Student: The target is a DUF5643 domain-containing protein from an unclassified Paraclostridium.

Target sequence: MNGEWVFEFKTDRKDLELDTKSLKLNQSFELGKDETITLKEYRTNALGPNIIYDRNIHNKDLVSYDIKLLGKDNLGNDVEFYLINANENKGKLTLSNLEENLDKNATELKLVPYAAKQPNTSGKMSDDFKKIGDAFTINLNELK

Starting minibinder: SPYLFDRIPWVVREEGDDLTFRLRLVSSRLPPDAPVTAELEPTHFVVRAGNRTTFIYFDGRVEERN

Predicted starting complex, target first:
């Protein structure tokens, strides 16, 4: 019989010493007539990658969108980014995989953007994702 | 010699600047009720069991010392 121990730690990001690398992005996508989003930065460290986007809101009505980026790395592994938070100016995507960071040998991500209107009910997940743009590539060799 | 823990998976969840780490340790070499402690440091976890200390770095390195 194996022994098993579980520990949970809460900390602030500033208490960690992480080597963060990044690259610039400039892909833009339209969310109907309501909003334009522009991917600005891919950044990563030992805790995994984030993608930051700017928001340009055209429609002042309270319409919010969930964002996903779905695709594969150059090794054939599935890759998914999803929205973890946003404010009126910016949004932040992270890997949806609960298990691991990206494959360490991956050098390229090919991703397709999707969006869905957020549901009005708190805690309910969006389920009407539609493609909002063509496939694009992130070249991980450009990380600095 | 073999490491004390057979598996050491961990995950982190982020909410703004607040981070929650969850570290799971599995051992076939320790009794299930053995005392084990763990601490979070800026770049790694420090796990103590018996006279052994295991360092589990966020970048994937693992070191064990007596």
């Amino acid at each position: 019989m194996n022994g098993e121990w579980v520990f949970e730690f809460k900390t602030d990001r500033k208490d960690l010493e992480l080597d963060t690398k990044s690259l610039k992005l400039n892909q833009s996508f339209e969310l109907g007539k309501d909003e334009t989003i522009t991917l600005k930065e891919y950044r990563t460290n030992a805790l995994g990658p984030n993608i930051i986007y700017d928001r340009n809101i055209h429609n002042k009505d309270l319409v919010s969108y969930d964002i996903k980026l779905l695709g594969k790395d150059n090794l054939g592994n599935d890759v998914e980014f999803y929205l973890i938070n946003a404010n009126e100016n910016k949004g932040k995507l992270t890997l949806s995989n609960l298990e691991e960071n990206l494959d360490k040998n991956a050098t390229e991500l090919k991703l397709v953007p999707y969006a869905a209107k957020q549901p009005n009910t708190s805690g309910k997940m969006s389920d009407d994702f539609k493609k909002i743009g063509d496939a694009f590539t992130i070249n991980l060799n450009e990380l600095k | 010699s073999p490491y004390l823990f057979d598996r050491i998976p961990w995950v982190v969840r982020e909410e703004g600047d607040d981070l929650t780490f969850r570290l799971r340790l599995v051992s076939s070499r320790l009794p299930p009720d053995a005392p084990v402690t763990a601490e979070l440091e800026p770049t790694h976890f420090v796990v103590r069991a018996g006279n052994r200390t295991t360092f589990i770095y966020f970048d994937g390195r693992v070191e064990e010392r007596n």

Tutor: All structures and outcomes here are computed, with each effect judged from a predicted interface rather than measured.

Student: What does E14Q do to the starting binder?

Tutor: Predicted binding is essentially unchanged, so the edit is dropped. E14, on the binder's first strand, forms salt bridges with target R13 and K92. Glutamine instead hydrogen bonds to R13 and the backbone of target L47, which suggests that neutral polar contacts can replace the charged ones.

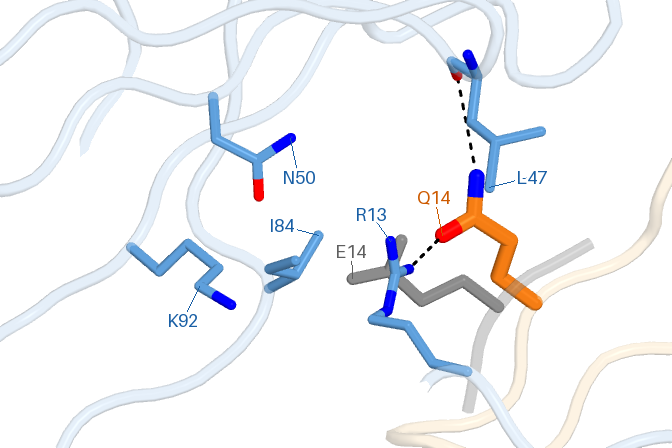
E14Q near target R13, L47 and K92, with the old side chain gray, the new one orange and target residues blue. Dashes in these pictures mark polar contacts in a single prediction; the text counts only contacts that most of the models share.

Student: What about L30K?

Tutor: It leaves predicted binding about the same and is not kept. The loop leucine rests against target W5, whereas lysine only grazes target M1. Binder P32 picks up contact with W5, perhaps making up the loss.

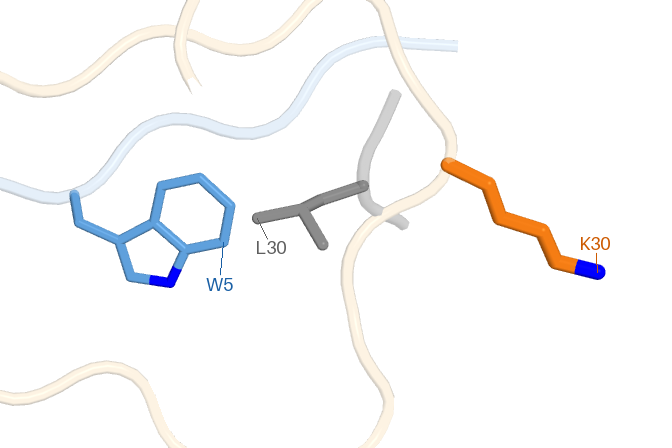
L30K beside target W5.

Student: How does L19Q+R24L+E39S fare?

Tutor: Predicted binding is greatly reduced, and no reliable pose emerges. On the binder's second strand, L19 pairs backbones with target T11 and packs against T11, R13 and L16, while R24 forms a salt bridge with target E4. Losing that packing or charge pair seems likelier to matter than changing E39, which only brushes target F9, but the edits cannot be separated.

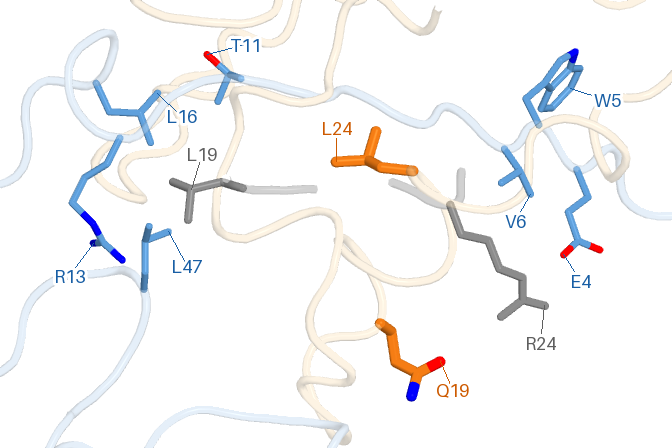
L19Q and R24L overlaid on the earlier pose, near target E4, V6, T11 and R13.

Student: And L19W+R24L+L25I?

Tutor: This also sharply reduces predicted binding, leaving the placement uncertain. The salt bridge to target E4 is again impossible, tryptophan may crowd L19's site, and isoleucine reshapes a side chain lying against target W5 and F7. Any of these could contribute.

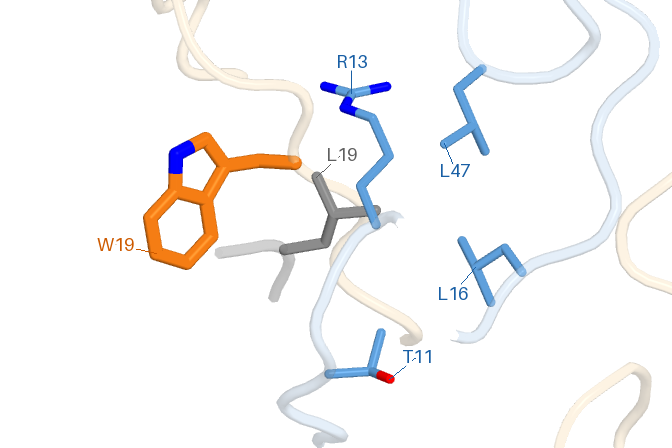
L19W overlaid on the earlier pose, with target T11, R13, L16 and L47.

Student: What happens with L19K+E39I?

Tutor: Predicted binding is reduced. K19 keeps no stable contact with the target, losing leucine's packing and backbone pairing, while I39 skims target F9 as glutamate did. That points toward position 19, though neither edit is tested alone. The starting binder remains the best design so far.

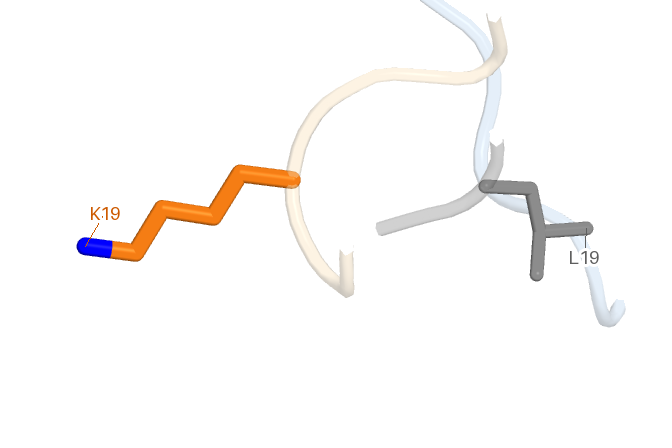
L19K, with the old binder overlaid on the new pose and no target residue close enough to draw.

Student: What comes of F5R+E14Q?

Tutor: Predicted binding is improved, making this the best design so far. Binder F5, in a helix, lies against target W5, but arginine there has no lasting contact. Q14 hydrogen bonds to target R13 and L47 and packs against L47. Binder G16 gains a backbone hydrogen bond to R13, and binder D17 a salt bridge with it. Since E14Q alone is neutral, F5R seems to matter, by itself or together with Q14, though its own contacts don't explain why.

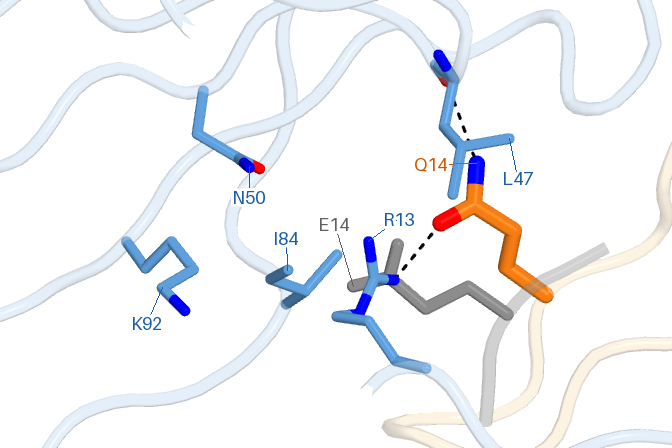
E14Q among target R13, L47, N50, I84 and K92.

Student: With those carried forward, what does P9S+G16W+L40V do?

Tutor: It improves predicted binding and becomes the best design so far. G16, in a binder loop, offers only a backbone hydrogen bond to target R13. W16 keeps that, adds backbone bonds to target N85 and K92, and spreads over N85, A86, K90, G91 and K92. A broad ring covering surface that glycine cannot reach is a plausible cause, but it is not isolated. Position 9 has no steady contact before or after, and V40 retains target F9 while giving up T11.

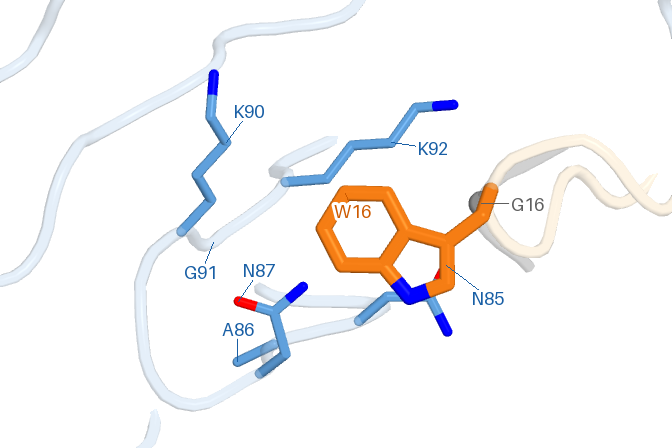
G16W near target N85, A86, N87, K90, G91 and K92, with the old binder overlaid on the new pose.

Student: Building on that, what about E15D?

Tutor: Predicted binding improves, and this variant takes over as the best design so far. Either acid, at the end of the binder's first strand, only grazes target N85. Binder Q14 and L19 even lose some packing, so the contacts don't explain the gain.

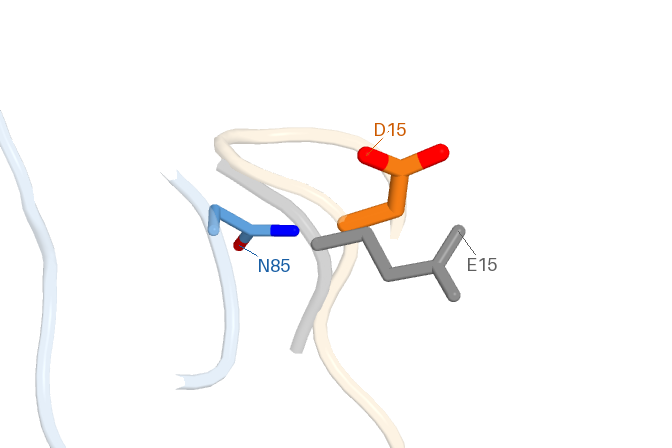
E15D beside target N85.

Student: How does Q14Y+D17T+E41Q compare?

Tutor: There is a large reduction in predicted binding, with no dependable pose. Q14 hydrogen bonds to target R13 and touches I84, and D17 forms a salt bridge with R13. Threonine lacks that charge and tyrosine is much bulkier than glutamine, so the hold on R13 may suffer from both sides. E41 has only a glancing contact with target L16.

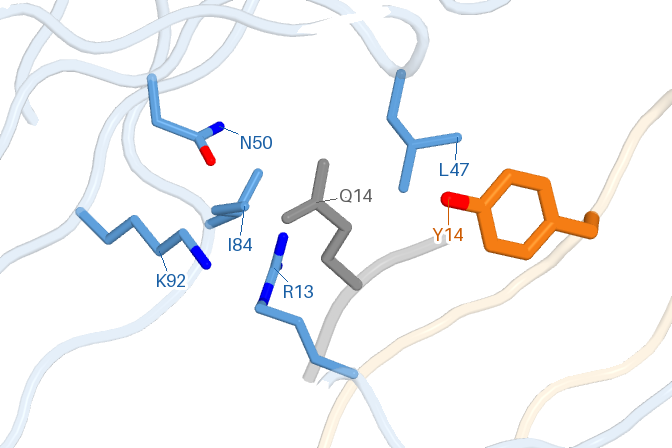
Q14Y overlaid on the earlier pose, near target R13, L47 and I84.

Student: And E39D?

Tutor: Predicted binding is effectively unchanged, so E39 stays. Both acids, on the binder's third strand, only brush target F9, leaving little for the shortening to disturb.

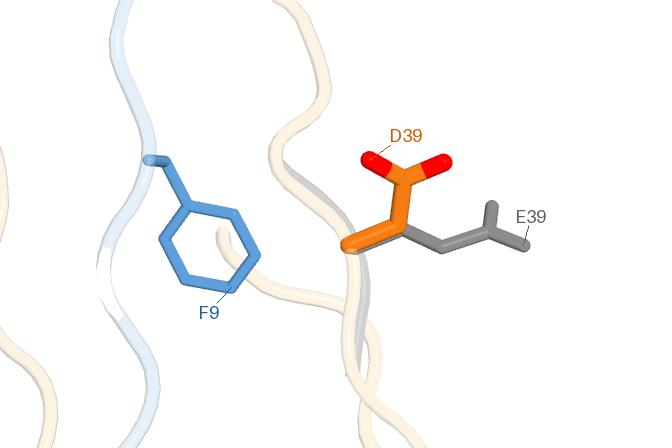
E39D beside target F9.

Student: What is the effect of L25V+V40T?

Tutor: Predicted binding is much reduced, and the binder has no convincing placement. L25 packs against target W5 and F7, and V40 against target F9. Valine shortens one hydrophobic side chain and threonine adds a hydroxyl to the other, so either could spoil the fit to these aromatic rings.

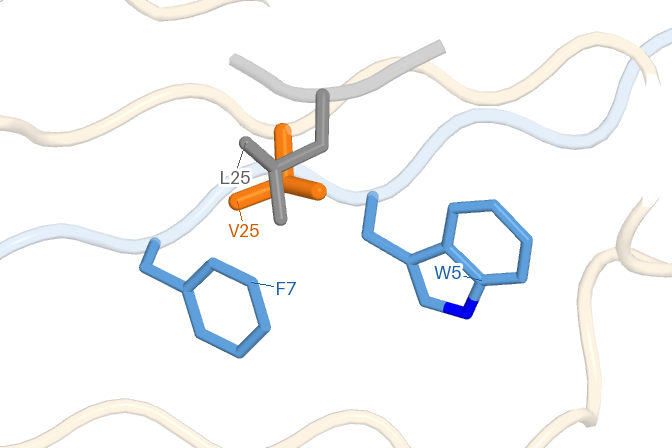
L25V overlaid on the earlier pose, with target W5 and F7.

Student: What about F21Y+A34P?

Tutor: The pair reduces predicted binding severely, and no trustworthy pose results. F21 pairs backbones with target F9 and nestles among F9, T11, L16 and L47, where a hydroxyl may be hard to accommodate. A34, in a loop, hydrogen bonds through its backbone to target W5, and proline could distort that loop. Either might be responsible.

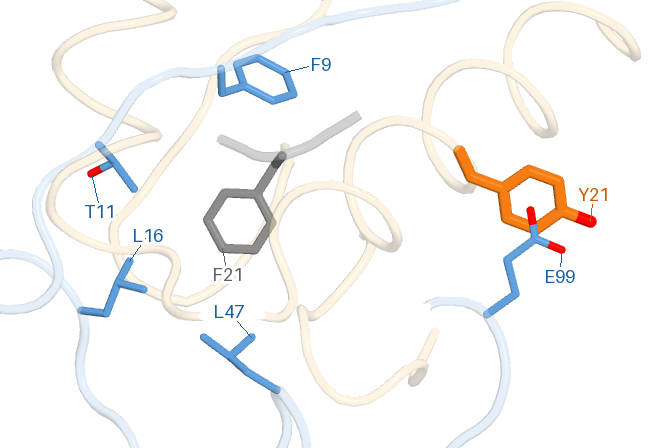
F21Y overlaid on the earlier pose, among target F9, T11, L16 and L47.

Student: How does Q14W+A38M+F58W turn out?

Tutor: Predicted binding is heavily reduced, and the pose shifts. W14 gives up glutamine's hydrogen bond to target R13, instead packing against L47 and bonding through the backbone to N50. M38 still touches target F7 and F9, while W58 keeps target L16 but trades L47 for L18. Binder W10 and V12 also lose L47. The added bulk may push the binder out of place, despite new polar contacts elsewhere.

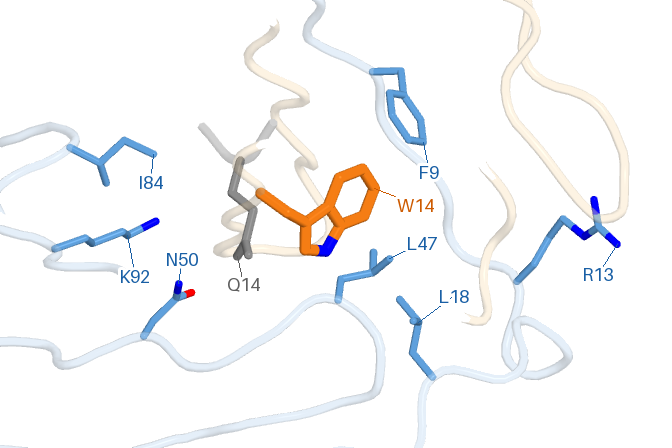
Q14W near target R13, L47, N50 and I84.

Student: What does L30Y+A34V give?

Tutor: Reduced predicted binding. Y30 still lies against target W5 and adds a backbone hydrogen bond to target G3, and V34 keeps alanine's backbone bond to W5. However, binder L25 loses its packing with W5, and R24 its packing with target E4. The larger loop residues may unsettle the neighboring strand.

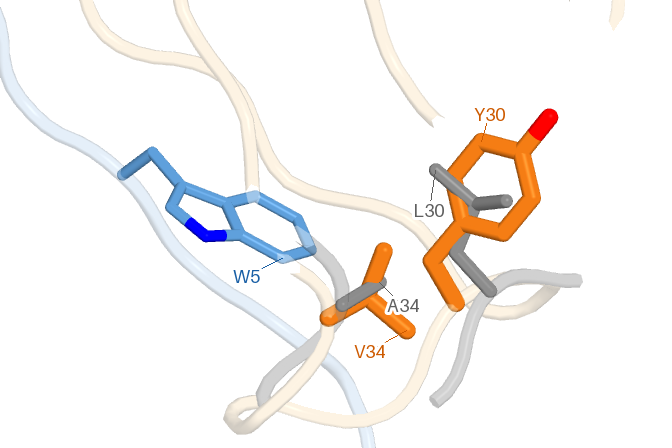
L30Y and A34V around target W5.

Student: And V12E+D18E+L25F?

Tutor: Predicted binding is far lower, with no pose to rely on. V12E puts a charge where valine meets hydrophobic target L47. D18E keeps a negative charge near target D12, and L25F puts a larger ring where leucine meets target W5 and F7. Their shares of the loss are unknown.

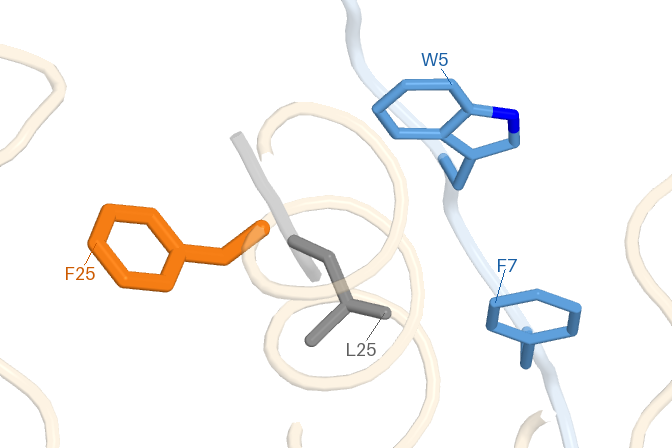
L25F overlaid on the earlier pose, beside target W5 and F7.

Student: What happens with Q14M?

Tutor: This single edit greatly reduces predicted binding. Methionine packs against target I84 and T94 but loses glutamine's hydrogen bond to R13, and binder W16 loses contact with target N87 and G91. Position 14 seems to need a polar group that engages R13, which fits glutamate and glutamine performing alike, and the losses in the tyrosine and tryptophan variants.

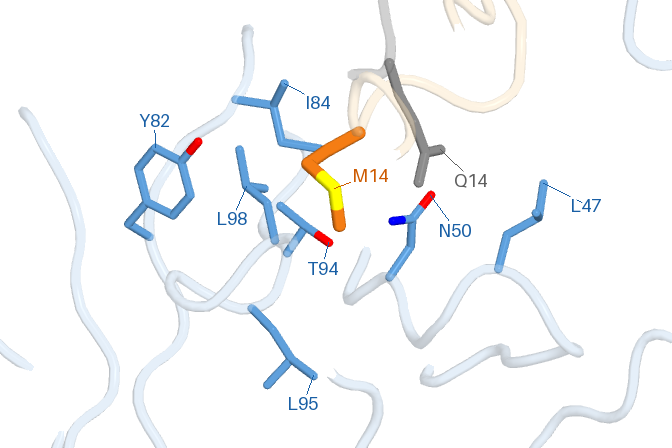
Q14M near target L47, N50, I84 and T94.

Student: What about F21V?

Tutor: Predicted binding is drastically reduced, and the pose becomes uncertain. Valine is hydrophobic too, but probably too small to fill the space that phenylalanine occupies among target F9, T11, L16 and L47.

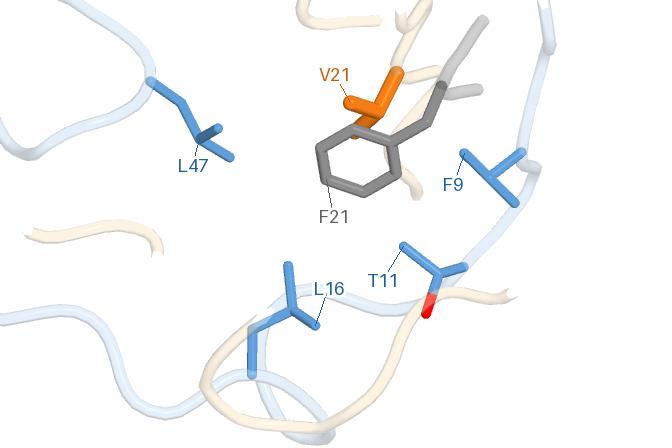
F21V with target F9, T11, L16 and L47.

Student: How does F21Y+L23K do?

Tutor: It brings a steep reduction in predicted binding, without a credible pose. L23 pairs backbones with target F7 and packs against F7 and F9, so lysine brings a charge to an aromatic patch. Tyrosine again adds a hydroxyl at position 21. Both variants containing F21Y fare badly, but each has a second suspect edit.

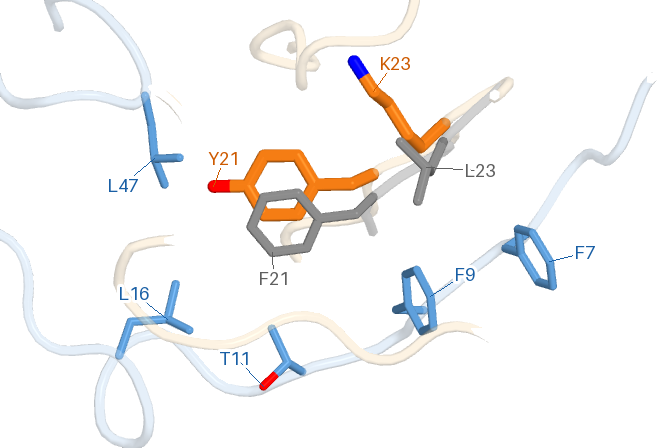
F21Y and L23K overlaid on the earlier pose, near target F7, F9, L16 and L47.

Student: Which design is best overall?

Tutor: The one carrying F5R+P9S+E14Q+E15D+G16W+L40V. Its predicted binding is greatly improved over the start, and its interface is modelled with confidence.

Final sequence: SPYLRDRISWVVRQDWDDLTFRLRLVSSRLPPDAPVTAEVEPTHFVVRAGNRTTFIYFDGRVEERN

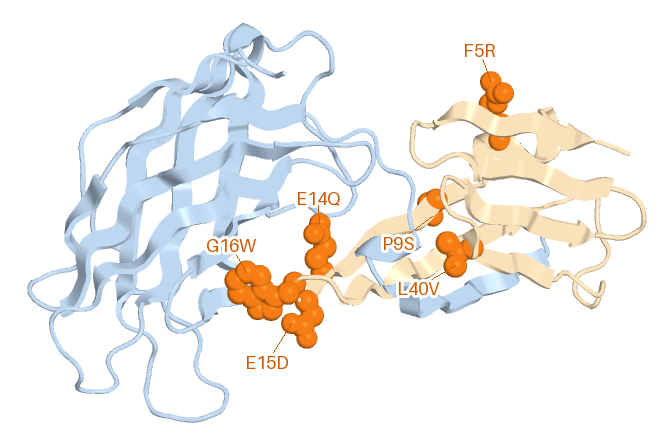
The whole final complex, with the target pale blue, the binder pale orange and side chains that differ from the start as orange spheres.

Student: So what does this target want from a binder?

Tutor: The predictions favor a strand that pairs with the target's backbone, running through binder L19, F21, L23, L25 and S27 alongside target T11, F9, F7, W5 and G3. Its side chains should be hydrophobic and closely fitted, with phenylalanine at 21 and leucine at 19, 23 and 25. Binder V36, A38, V40 and F45 add cover over the target's aromatic rings, W10, V12 and F58 meet target L47, and R24 supplies a positive partner for target E4.

Around target R13, they favor polar partners: glutamine or glutamate at binder position 14 and aspartate at 17. Tryptophan at 16 reaches the target surface from N85 to K92, although its benefit is seen only alongside other edits. Arginine at 5 and aspartate at 15 are favored for reasons the contacts leave unclear.

The clearest things to avoid are shrinking F21 and replacing Q14 with a nonpolar side chain. The combined edits also caution against putting charges or hydroxyls on the hydrophobic face, reshaping L19 or L25, and adding bulk near target W5 or L47.